Engineer: The target is transcription and mRNA export factor SUS1 from Sistotremastrum.

Target sequence: MSEGDATFIEIHKRFTEKGEWDKIITSLLERLNETGWVDSLRDKSKESARSMETLRFEKLMETLNPHAQGSVPEGVRAEFVEQIRKFLESQIE

Starting minibinder: MIEPIIEFAAFLTALPAYEDVRDDGDSPEERERIRKDLRRFRRRMEAILRALFPDILEFARDQ

Analyst: Every structure and binding outcome here is a prediction from a modeled interface, not a measurement.

Engineer: Suppose the binder carries I2L, A14K, F41M and F59Y. Does it bind more poorly?

Analyst: Yes, far more poorly in the prediction, with no reliable pose. In the starting design, binder I2 rests on target R77 and F80, and binder A14 on target F57, while F41 and F59 make no steady contact. Burying a charged lysine beside that aromatic ring may be costly, but the substitutions cannot be judged separately.

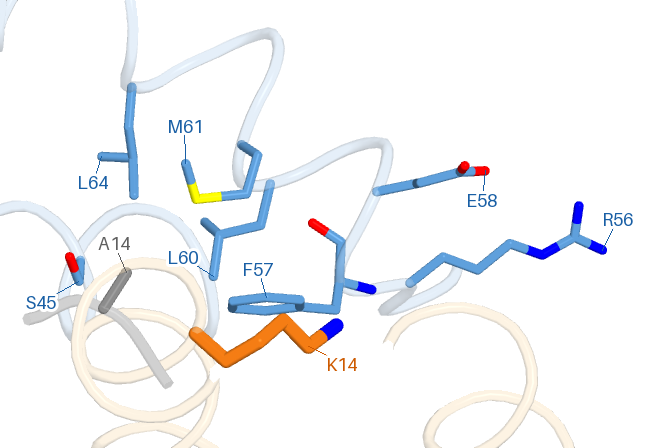
A14K is overlaid on the earlier pose near target F57, L60 and M61, with the old side chain gray, the new one orange and target residues blue. Each close-up shows one of several predicted models, with close polar atoms joined by dashes; the text counts only contacts that most of the models share.

Engineer: Back on the starting sequence, does L15E help or hurt?

Analyst: It hurts predicted binding. Binder L15 lies against target F57, whereas glutamate only grazes it. Trading a nonpolar contact for a charge probably costs more than a new salt bridge from binder R44 to target E58 repays.

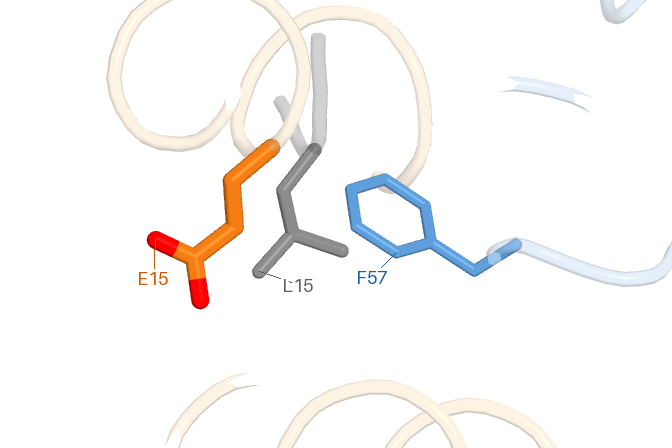
L15E is shown with target F57.

Engineer: Is the G25L mutant an improvement over the parent sequence?

Analyst: No, it's a predicted step backward. Neither residue at this binder loop position has a lasting target contact, so direct contacts don't explain it. The loop may need backbone angles that glycine adopts more easily.

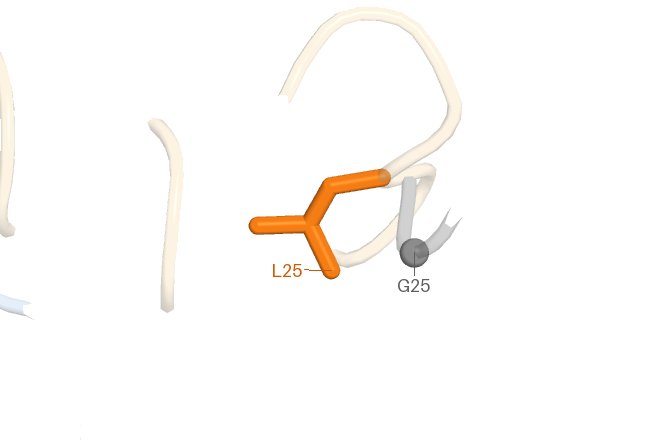
G25L is shown with no target residue near enough to draw.

Engineer: Suppose Y18D, V21T, I56V and A60Q are present. Is this a poorer binder?

Analyst: Yes, it's expected to be much poorer, and its placement is uncertain. In the parent sequence, binder Y18 meets target L55, F57 and L60; V21 meets target K46, A49 and R50; and I56 meets target L88. Binder A60 has no steady partner. Making the contacting side chains smaller or more polar plausibly strips away nonpolar packing.

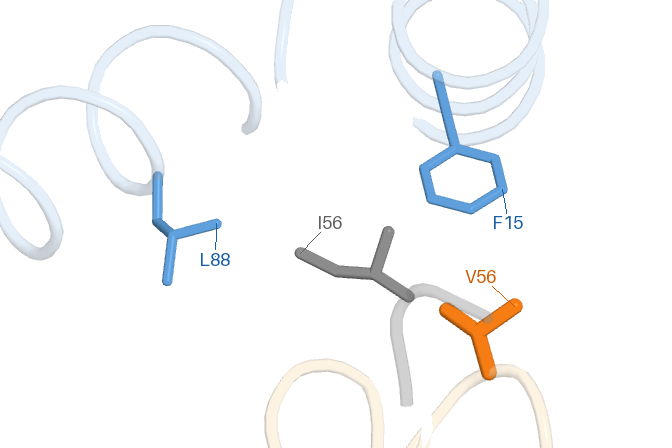
I56V is overlaid on the earlier pose near target F15 and L88.

Engineer: Does E7D help or hurt?

Analyst: It hurts modeled binding. Binder E7 leans on target N65, while the shorter aspartate hydrogen-bonds to target Q69 instead. The charge is unchanged, so the cost may lie in reach or in aspartate's poorer fit to a helix.

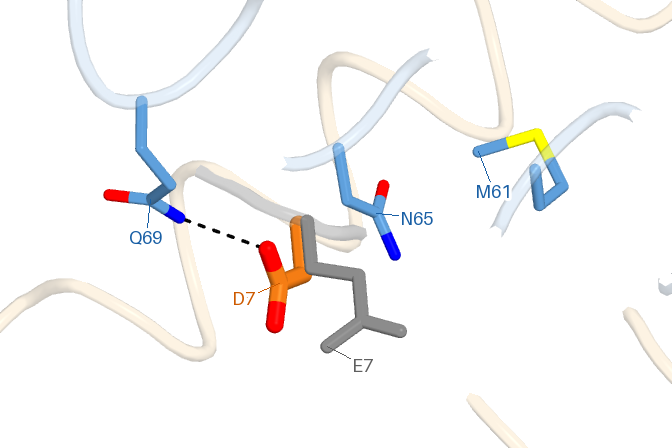
E7D is shown with target M61, N65 and Q69.

Engineer: Is the mutant with E3Y, F11K, F59L and Q63M an improvement?

Analyst: No, it's computed to bind less well. Binder Y3 keeps the backbone hydrogen bond to target Q69 and adds a bond to N65, while positions 59 and 63 stay unengaged. Binder K11 still touches target F57 and M61, but with a charged side chain where a ring probably fits better. The pose also shifts, and binder D20 loses its salt bridge to target K46, so no single cause stands out.

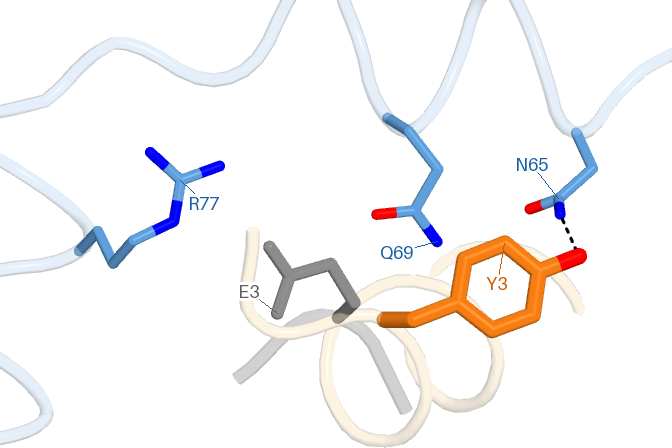
E3Y is shown with target N65, Q69 and R77.

Engineer: Suppose the substitutions are E3H, V21D, F41R and F59V. Does binding suffer?

Analyst: Yes, severely in the prediction, and no convincing pose emerges. Of the replaced binder residues, only E3, on target Q69, and V21, on target K46, A49 and R50, make steady contacts. Aspartate might seem suited to those basic neighbors, but valine probably uses their hydrocarbon stems. The other substitutions may share the blame.

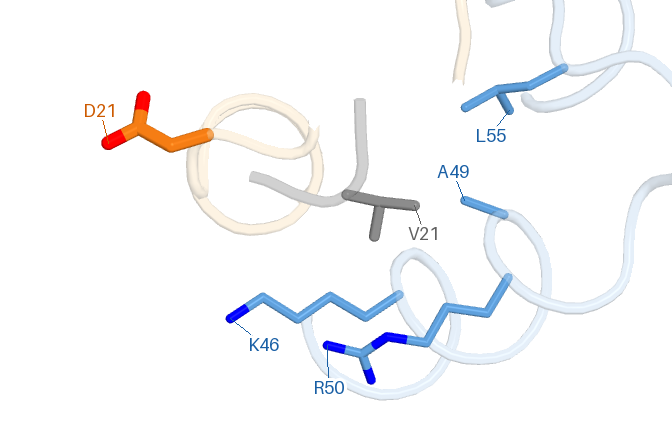
V21D is overlaid on the earlier pose near target K46, A49, R50 and L55.

Engineer: Does V21T alone help or hurt?

Analyst: It hurts predicted affinity. Threonine keeps target A49 and picks up L55 but lets go of K46 and R50, and binder D20 loses its salt bridge. Since threonine is about valine's size, this suggests the site prefers a methyl to a hydroxyl.

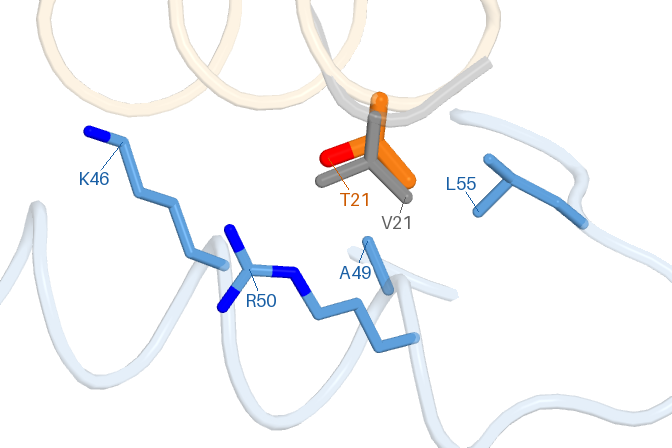
V21T is shown with target K46, A49, R50 and L55.

Engineer: Do E3Q, F11I, L49A and F59H together improve on the parent sequence?

Analyst: No, the prediction is a step backward. Binder Q3 retains target Q69, I11 retains target F57 and M61, A49 retains target W21, and H59 newly reaches target I92. The partners alone don't explain the loss, though smaller side chains at 11 and 49 may cover them less fully.

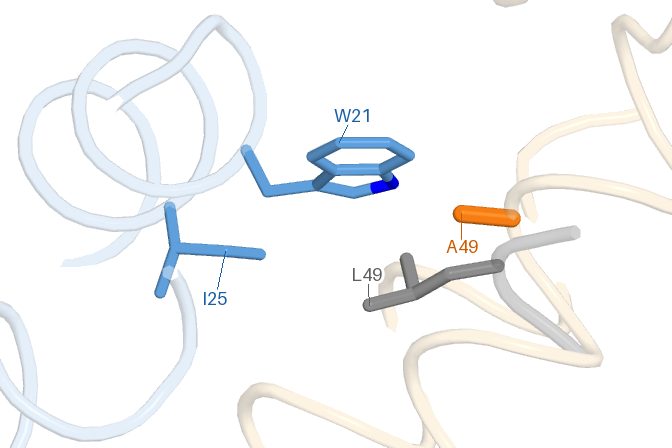
L49A is shown with target W21 and I25.

Engineer: Suppose I6M is the only substitution. Is the binder poorer?

Analyst: Yes, far poorer as modeled, without a dependable pose. Binder I6, in the first helix, nestles against target L28, Q69 and V72. Methionine is also hydrophobic, so the site appears to need isoleucine's particular branched shape.

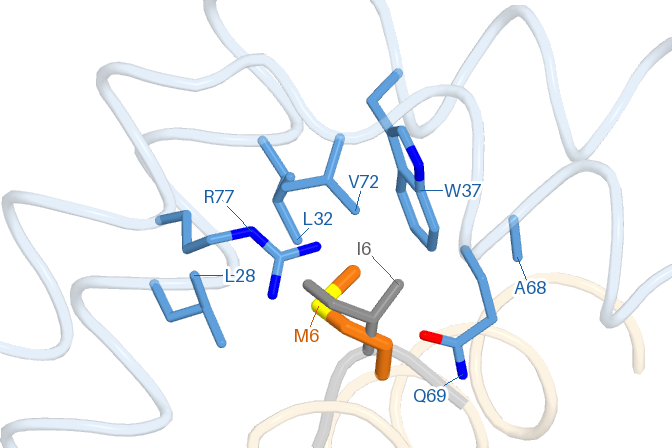
I6M is shown with target residues including L28, Q69 and V72.

Engineer: Does combining A14M, D37E, F41I and E58R help or hurt?

Analyst: It helps predicted binding greatly, and this mutant becomes the parent sequence. Where binder A14 touches only target F57, methionine extends from the first helix to target L41, S45, F57, L60, M61 and L64. In the second helix, binder E37 and I41 only brush the target, and R58 has no steady contact. Filling that largely hydrophobic pocket is the likeliest explanation, although A14M is not tested alone.

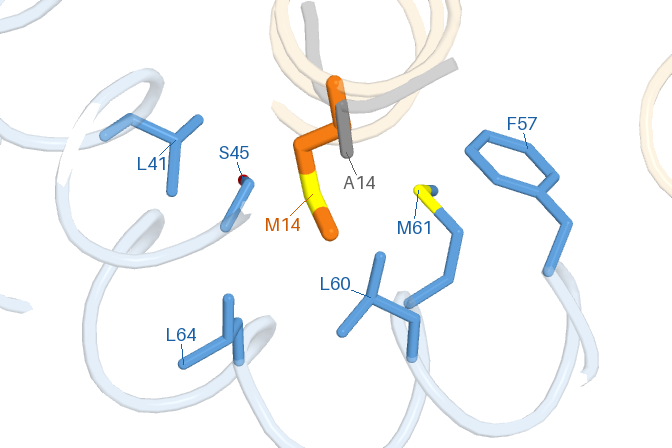
A14M is shown with target L41, S45, F57, L60, M61 and L64.

Engineer: Is adding I6H, F11Y, L15V and I48M an improvement on that new parent sequence?

Analyst: No, it's a large predicted step backward, leaving the pose unresolved. In the parent sequence, binder I6 touches target Q69 and V72, F11 and L15 share target F57, and I48 has no steady partner. Added polarity at 6 and 11 and a shorter side chain at 15 could each disturb the first helix's fit.

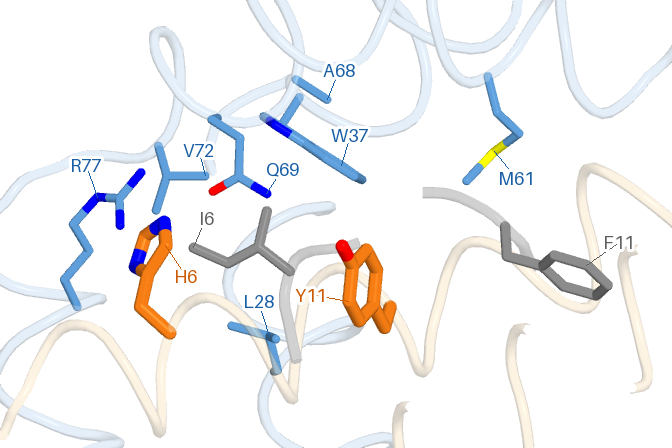
I6H and F11Y are overlaid on the earlier pose near target L28, M61, Q69 and V72.

Engineer: Suppose I2V, F11M, A17E and R33K go in instead. Does binding weaken?

Analyst: Yes, the computed loss is large. Binder V2 keeps target R77 but loses V81, while M11 retains target F57 and M61. Binder position 17 moves from target K46 to R42 and S45, and K33 lacks arginine's salt bridge to target E58. The whole pose shifts, so the damage may be cumulative.

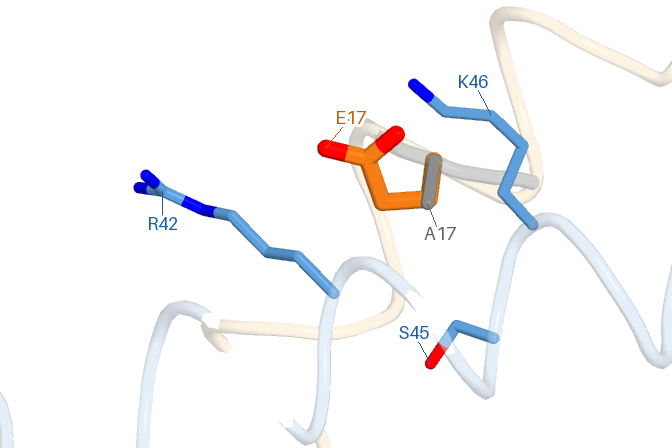
A17E is shown with target R42, S45 and K46.

Engineer: Does F53R help or hurt?

Analyst: It helps predicted binding and joins the parent sequence. Binder F53, in the second helix, lies on target T7, F8 and I11. Arginine keeps the F8 contact and forms a salt bridge with target D5, so its long stem and charged tip seem to suit this mixed surface. Binder D55 also gains a salt bridge to target R85.

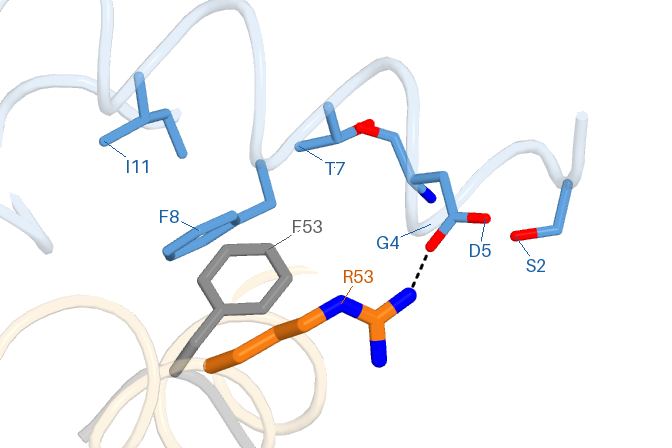
F53R is shown with target residues including D5, T7, F8 and I11.

Engineer: Is the mutant adding I6L, F11Y, Y18R and R33K an improvement?

Analyst: No, it's predicted to be far worse, with no trustworthy pose. In the parent sequence, binder I6 contacts target Q69, V72 and R77, F11 and Y18 both meet target F57, and R33 pairs with target E58. Even conservative substitutions alter shape, and Y18R brings charge to a nonpolar patch, but their effects cannot be separated.

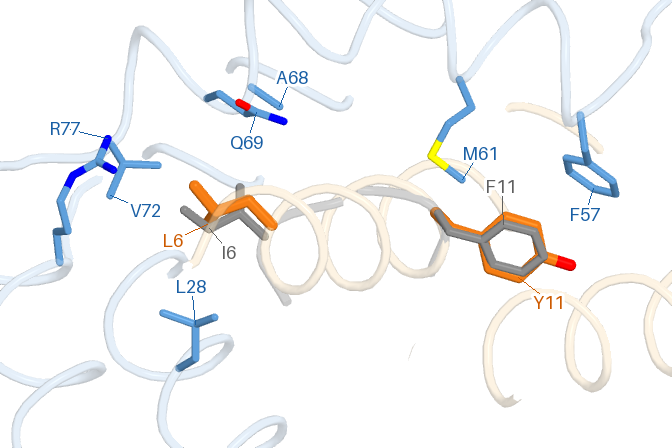
I6L and F11Y are shown with target residues including F57, M61, Q69 and V72.

Engineer: Suppose E7R is present. Does that make a poorer binder?

Analyst: Yes, a much poorer one by prediction. Binder position 7 moves from target N65 to M61, binder A10 loses target W37, and the bridge from binder D55 to target R85 disappears. With aspartate also unfavorable, glutamate's length and charge may both matter, though the contacts don't fully explain so large a loss.

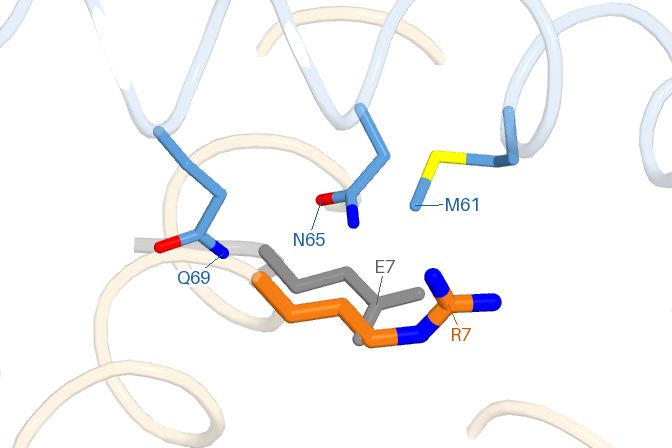
E7R is shown with target M61, N65 and Q69.

Engineer: Which design comes out best overall?

Analyst: The one carrying A14M, D37E, F41I, F53R and E58R. It has a confidently modeled interface and is predicted to bind far better than the start.

Its sequence is: MIEPIIEFAAFLTMLPAYEDVRDDGDSPEERERIRKELRRIRRRMEAILRALRPDILRFARDQ

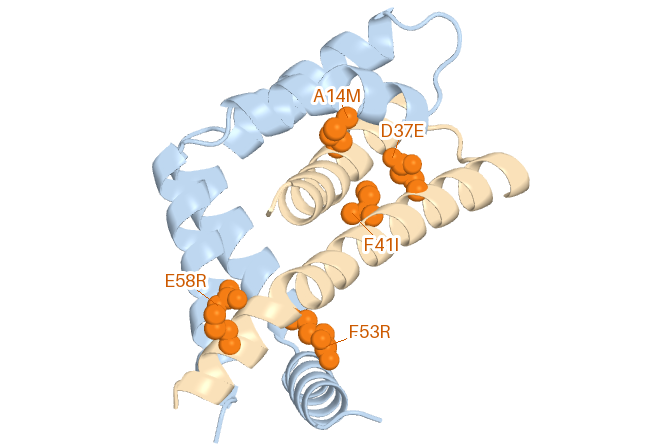
The final complex has the target in pale blue and the binder in pale orange, with side chains that differ from the start as orange spheres.

Engineer: What does this target want from a binder?

Analyst: The predictions favor a closely fitted nonpolar face on the binder's first helix: isoleucine at 6 against target Q69 and V72, valine at 21 against target K46, A49 and R50, and F11, L15 and Y18 around target F57. They also favor a long hydrophobic side chain such as methionine at 14, though the evidence for 11, 14 and 18 comes from combined substitutions. On the second helix, binder L49 and I56 extend the packing to target W21 and L88.

Around that core, they favor glutamate at binder 7, glycine at loop position 25, and arginine at 53 facing target D5. The best model also pairs binder D20, R33 and D55 with target K46, E58 and R85, respectively. The predictions argue against putting charged or polar groups on the nonpolar face, shortening or reversing the charge of E7, and assuming that any hydrophobic residue can stand in for I6.